# Side-chain replacements in a minibinder against a Microvirga cytochrome

A lone leucine, set among alanines on a helix near the C-terminus, marked the site examined on the target, a methanol metabolism-related C-type cytochrome from Microvirga. All structures and binding outcomes here came from computation, and none from experiment.

Target sequence: MLIACWVTFQAAAQAVRDEDGRYYAENGEPTYHIAQGGQVDWYTFNGYRRYHAACHMCHGPSGEGSMIAPPLLAPLKAMDYAGFQDIVIHGLRTVGPAQQRVMRAMGEDQNVVCNLPDIFVYLKARADGALGQLRPDNHQPKPAAAALNEAACREASRPRR

Starting 71-residue minibinder: NEVEAYINTFKSIADKGIRPTAEIRKVIEEEKKKMSKEERAEIVAALKRHAKKRTGKKREILEEYIAILSQ

The predicted pose of the binder on its target:
Amino acid sequence: MLIACWVTFQAAAQAVRDEDGRYYAENGEPTYHIAQGGQVDWYTFNGYRRYHAACHMCHGPSGEGSMIAPPLLAPLKAMDYAGFQDIVIHGLRTVGPAQQRVMRAMGEDQNVVCNLPDIFVYLKARADGALGQLRPDNHQPKPAAAALNEAACREASRPRR
Amino acid sequence: NEVEAYINTFKSIADKGIRPTAEIRKVIEEEKKKMSKEERAEIVAALKRHAKKRTGKKREILEEYIAILSQ
């Protein structure tokens, strides 16, 4: 009936999955995918893991911020991956007469750099309300080449001398 | 499909000049355990065809990966 036609029209803007199992929006931005039934793409699941390994201590268990780091979810609604990447890699310093905000540059942390799109898509899913705070145990299996791609990223990002 | 993912990954890594370090070899050996005999043969055959289209350092590195996969 009308529901089937409505679903067809809404699917016209859906993310595209590449052969490595990563999802992209129409504009080329990395994005999350959550299937009917709640199954999360593997990179969004990996983003959950990497957020809690690298970001949680400062930004909180749900990205709500803390005394030392701002909330993440509201700003991420308006932030593209390039902007997110720039802040995480280079850090952020806001200096003024009444305040100083500092986020440490993380561009030399391979655990962060080589999983940065995953962290981004996880936080985007959280910011959009598509994913809750809990560990997303219902996720796609790890894609075949994911471990090799990460190992290559770690080698490519090593300081030369 | 998974075969294409491996083929494209090895091509990309070799074209970037990334040689099979000890750490990368370790990961490849774990990935070989997940491949069927037929899948590995298909990957190797495809990479050999791509190596023939390359010269110099890129070909050399791709052939190093082919050798690891063929062991």

In the starting model, binder residues T9, F10, I13 and V27 surrounded that leucine, the target's L148. A script chose the replacements and applied them to the template, meaning the best design at that point.

## The surface around target L148

The first variant was I13M/T21S. Binder I13, in helix 1, lay against the target's L148 and A152, and loop residue T21 against its E155. This variant was predicted to be a better binder than the template and took its place. M13 retained only the A152 contact, and S21 merely grazed E155, so the contacts did not explain the gain.

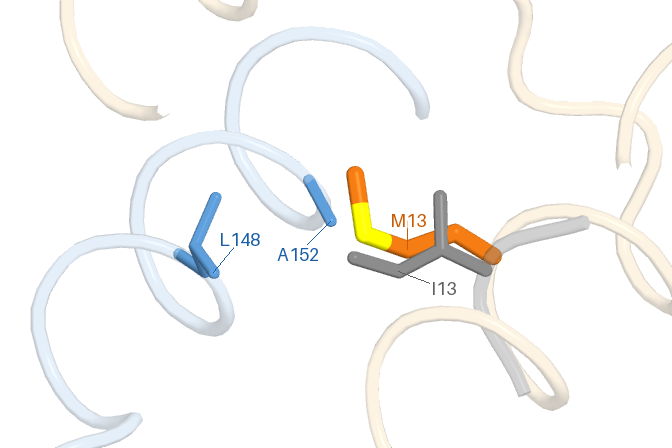
I13M beside target L148 and A152, with the old side chain gray, the new one orange and target residues blue. Each close-up shows one of several predicted models, with close polar atoms joined by dashes; the text goes by what most predictions agree on, which may be fewer bonds.

E31K replaced a glutamate in binder helix 2 that rested on target L148. Predicted binding deteriorated sharply, and the template was kept. No reliable complex emerged. Charge reversal may have disturbed the interface or the binder's own helices.

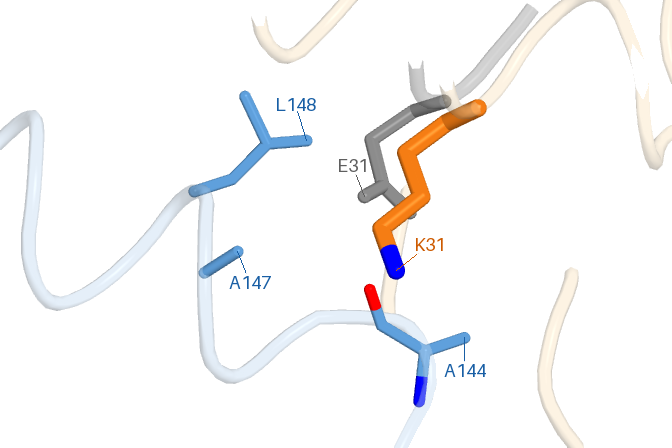
E31K with target A144, A147 and L148.

Binder V27, also in helix 2, touched target A147 and L148. Upon V27M, the complex was expected to form far less readily, and the replacement was dropped. The binder could not be placed with confidence, perhaps because a long methionine did not fit where a compact valine had.

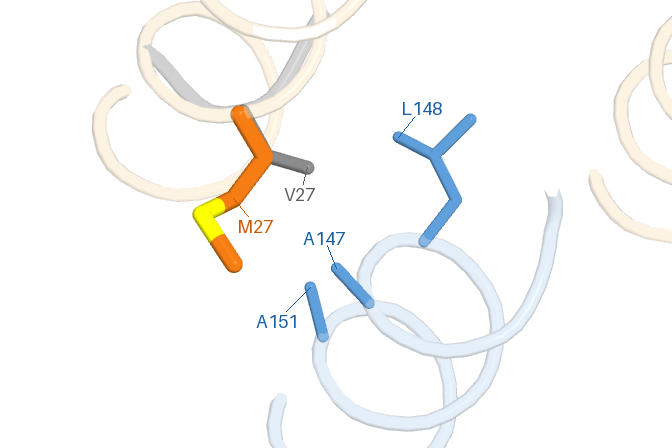
V27M with target A147, L148 and A151.

## Binder helix 1 and its neighbours

A5Y/Y6F altered binder A5, which touched target E19, and Y6, which lay against target A144, A145 and L148 and hydrogen-bonded to the A144 backbone. Modelled binding moved downward relative to the template, which was retained. Y5 reached the target's D20, P143 and A145, while F6 kept the packing but lacked the hydroxyl for the hydrogen bond. Either the lost bond or the bulk at position 5 could have been responsible.

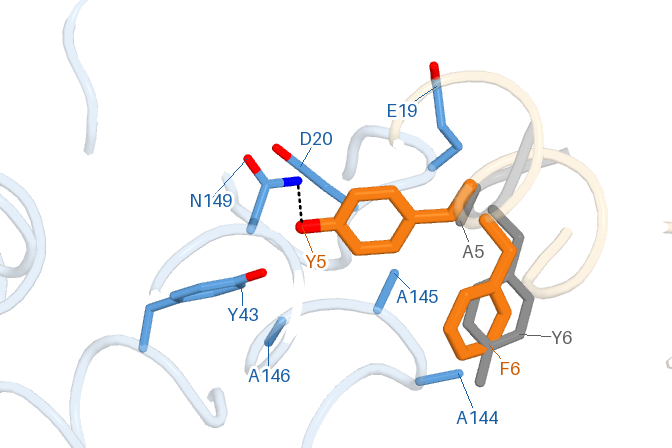
A5Y/Y6F with target residues including E19, D20, A144 and A145.

Y6I/I24K changed the same tyrosine along with binder I24, which contacted target A151 and E155. The pair was computed to make the design bind far worse and was discarded. No trustworthy arrangement was obtained. Plausible causes were the removal of the ring and its hydroxyl, and the placement of a charge where isoleucine had packed.

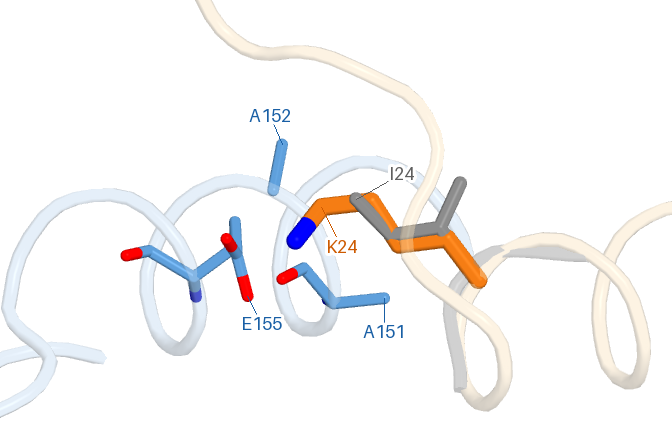
I24K overlaid on the earlier design's pose, with target A151, A152 and E155.

N1V/F10Y involved binder N1, which only brushed target E19, and F10, which sat on target L148. The variant was a much worse predicted binder than the template and was not kept. V1 made no consistent target contact and Y10 still met L148, which gained binder M13 as a partner and lost E31. A hydroxyl may have been unwelcome in this nonpolar cluster, although its effect was not isolated.

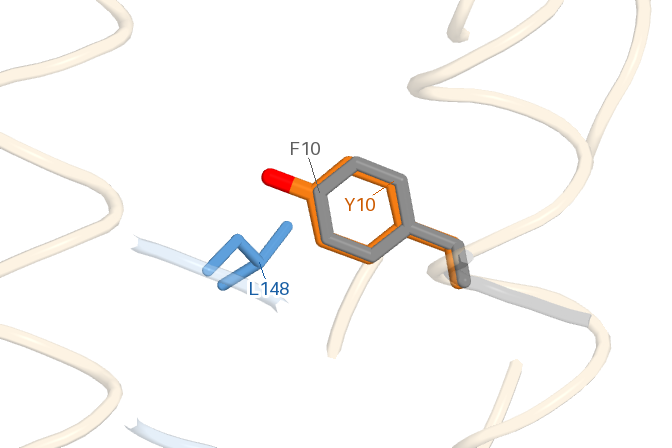
F10Y with target L148.

E2K/M13R put positive charges at binder E2, which touched target A144, and M13, which touched target A152. Computed binding deteriorated severely, leaving the template unchanged. The binder's position became uncertain. Neither alanine could have compensated a charge, but the two replacements could not be judged separately.

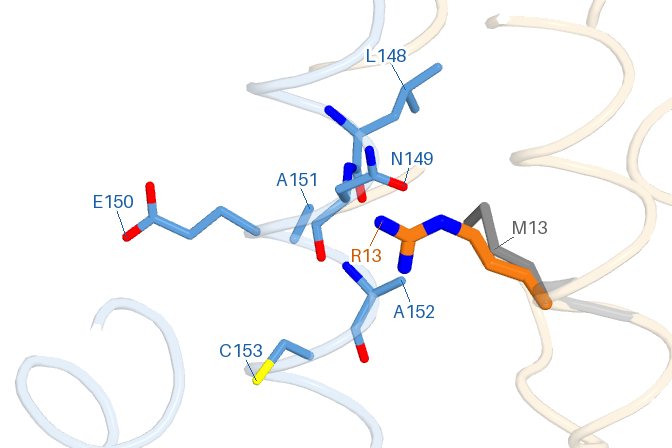
M13R overlaid on the earlier design's pose, with target L148 through C153.

Binder F10 pressed against target L148, whereas I28 scarcely reached it. Upon F10W/I28Y, the complex was predicted to form much less readily, and both replacements were rejected. No dependable binding mode remained, suggesting that the enlarged side chains together crowded the space around the leucine.

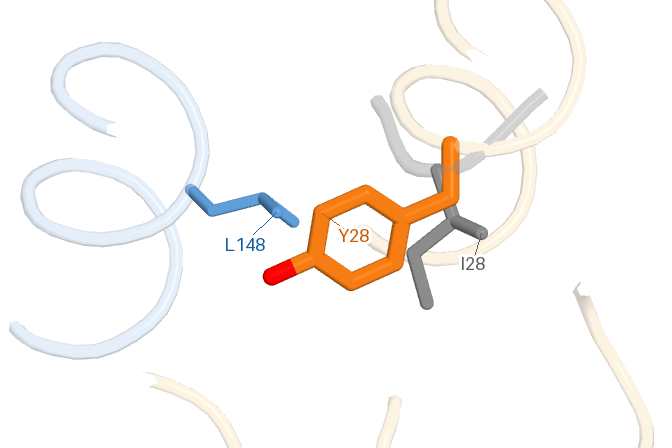
I28Y overlaid on the earlier design's pose, with target L148.

N8L/I18H replaced binder N8, hydrogen-bonded to target E19, and loop residue I18, which covered target A152, E155 and A156. In the model, binding moved steeply downward, so the template stood. The complex was too uncertain to assign contacts. A leucine side chain could not have made the hydrogen bond, and histidine was more polar than isoleucine, so either might have contributed.

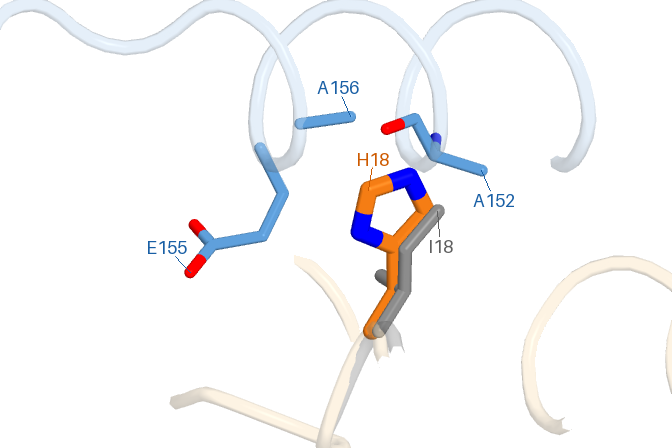
I18H overlaid on the earlier design's pose, with target A152, E155 and A156.

F10W alone next replaced the binder phenylalanine on target L148. It was predicted to make the design bind far worse and was set aside. Again no reliable complex emerged, showing that tryptophan was damaging even without I28Y. Together with the tyrosine variant, this suggested little tolerance for a ring larger or more polar than phenylalanine.

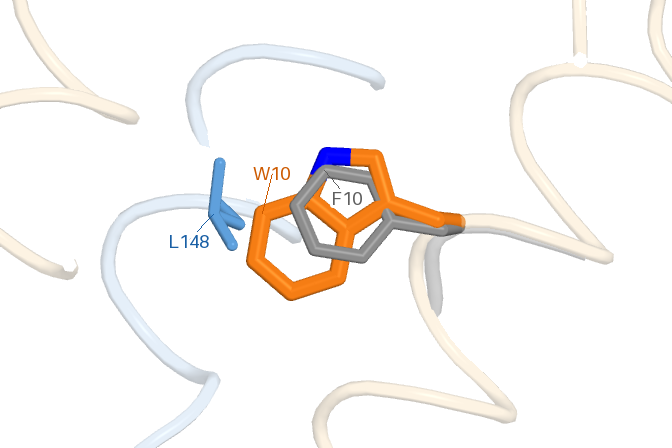
F10W overlaid on the earlier design's pose, with target L148.

E2V/Y6R changed two binder residues resting on target A144, of which Y6 also bonded to its backbone and touched A145 and L148. The variant was modelled as a far worse binder than the template and was abandoned. Its placement was unresolved. A flexible, charged arginine may have been a poor substitute for a ring on this nonpolar patch, though E2V could also have mattered.

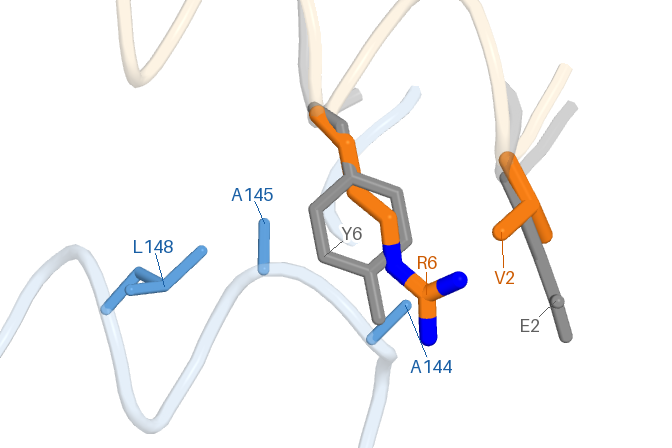
E2V/Y6R with target A144, A145 and L148.

E2D/T9A shortened binder E2, on target A144, and T9, which touched target L148 and hydrogen-bonded to N149. Predicted binding improved, and this variant became the template. D2 and A9 kept the packing on A144 and L148, respectively, but the N149 bond disappeared. L148 gained contact with binder M13 and lost Y6 and E31. The shorter side chains may have let helix 1 settle more favorably, although neither could be credited alone.

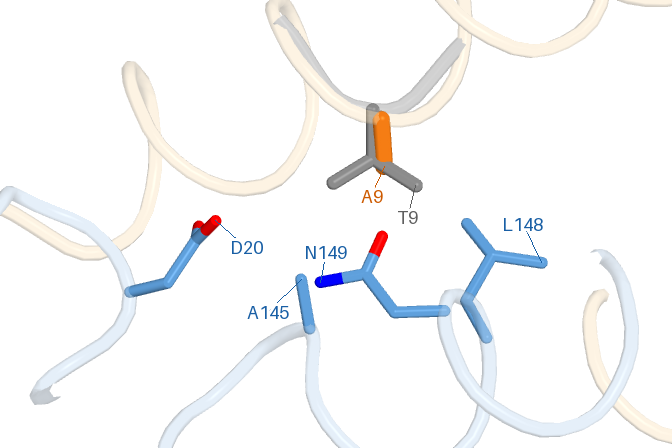
T9A with target D20, A145, L148 and N149.

In the new template, binder M13 touched target L148 and A152, and V27 touched target A147, L148 and A151. Upon M13W/V27M, the complex was computed to form far less readily, and the pair was dropped. No credible placement was found. Crowding was a likely cause, but V27M had already been damaging alone, so little could be concluded about W13.

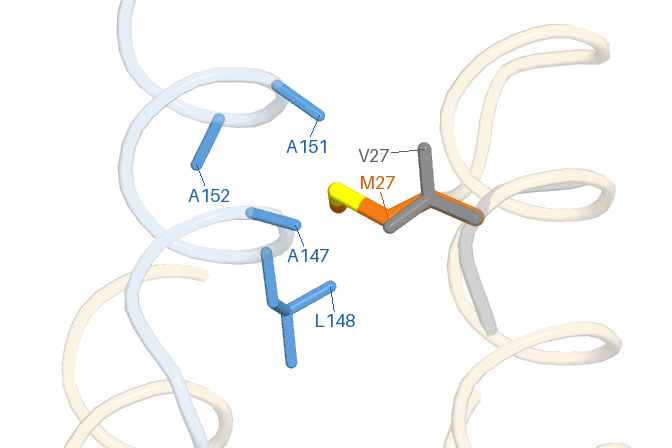
V27M overlaid on the earlier design's pose, with target A147, L148, A151 and A152.

## The edge near target E19, D20 and A144

N8R replaced the binder asparagine that hydrogen-bonded to target E19. Modelled binding moved upward, and R8 was carried forward. The arginine lay along E19, hydrogen-bonded to its backbone and formed salt bridges with target E19 and D20. Its length and positive charge probably suited this acidic loop. Across the interface, binder S21 now rested on target E155, while binder E23 met target A151 and formed a salt bridge with R154.

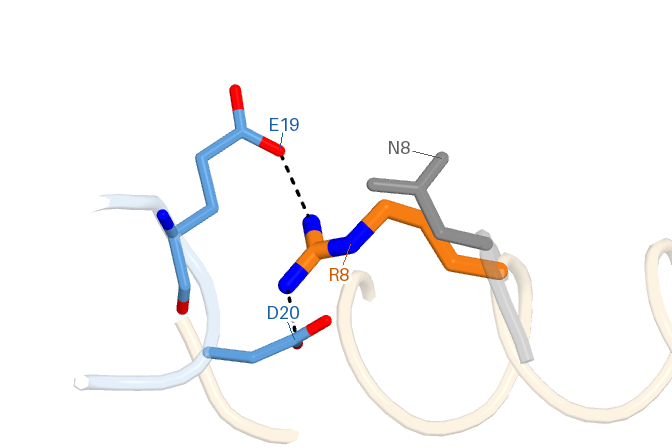
N8R with target E19 and D20.

A5W enlarged binder A5, which by then sat against target A144. The replacement was predicted to make the design bind much worse and was rejected. The complex could not be modelled reliably. As the earlier variant containing Y5 had also lost ground, the position appeared to have little room for an aromatic ring.

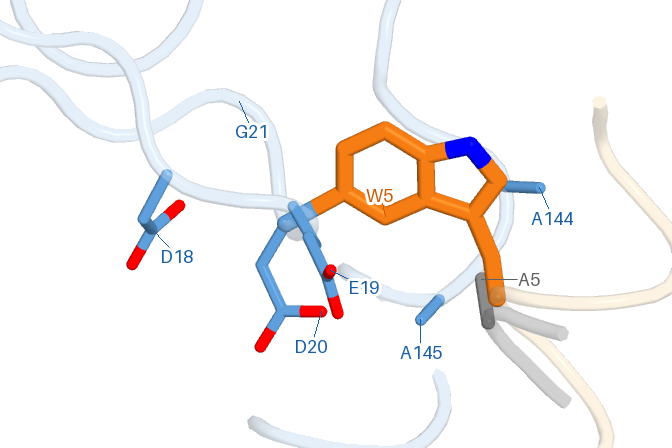
A5W with target D18 through G21, A144 and A145.

D2Q/R8N changed binder D2, on target A144, and R8, paired with target E19 and D20. This variant was a worse predicted binder than the template, which was retained. Q2 still touched A144, but N8 hardly reached E19. Binder Y6 gained a hydrogen bond to the A144 backbone, while binder A5, S21 and E23 lost packing contacts. Loss of the arginine's salt bridges was a likely cause, consistent with N8R alone, though D2Q may have contributed.

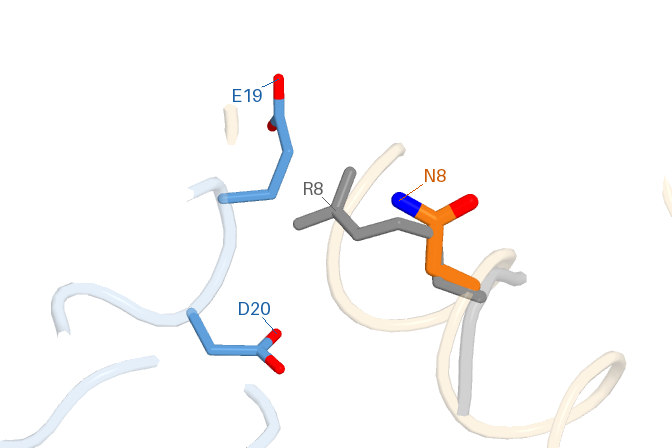
R8N with target E19 and D20.

## The whole interface

The best design carried E2D/N8R/T9A/I13M/T21S. It was predicted to bind far better than the starting design, and its interface was modelled with confidence.

Final sequence: NDVEAYIRAFKSMADKGIRPSAEIRKVIEEEKKKMSKEERAEIVAALKRHAKKRTGKKREILEEYIAILSQ

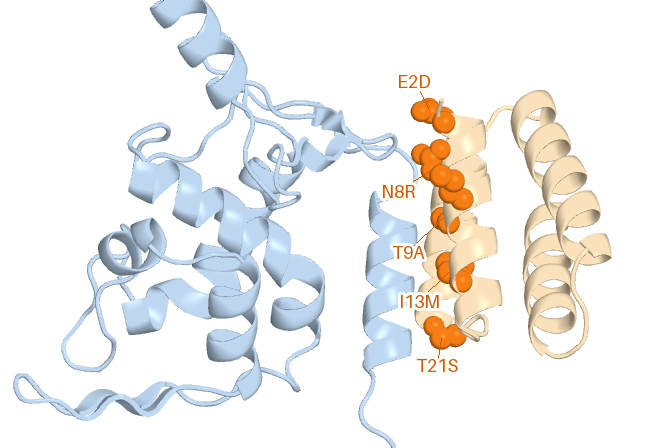
The final complex, with the target pale blue, the binder pale orange and the side chains that differ from the start as orange spheres.

The predictions favored a closely fitted nonpolar cluster around target L148, made of binder A9, F10, M13 and V27. Single replacements supported phenylalanine over tryptophan at position 10 and valine over methionine at 27. Farther along the target helix, the aliphatic binder residues I18 and I24 covered the stretch from A151 to A156, with a small S21 on target E155 and an acidic E23 opposite target R154.

At the other edge, the predictions favored arginine at binder position 8, facing target E19 and D20, with a small A5, an aromatic Y6 and an acidic D2 against target A144. The preferences at positions 2, 6, 9, 13, 18, 21 and 24 rested on paired replacements and were less certain, and position 23 was never varied. The models argued against added bulk at positions 5, 10 and 27, against lysine at 31 and, more tentatively, against positive charges at 2, 6, 13 and 24.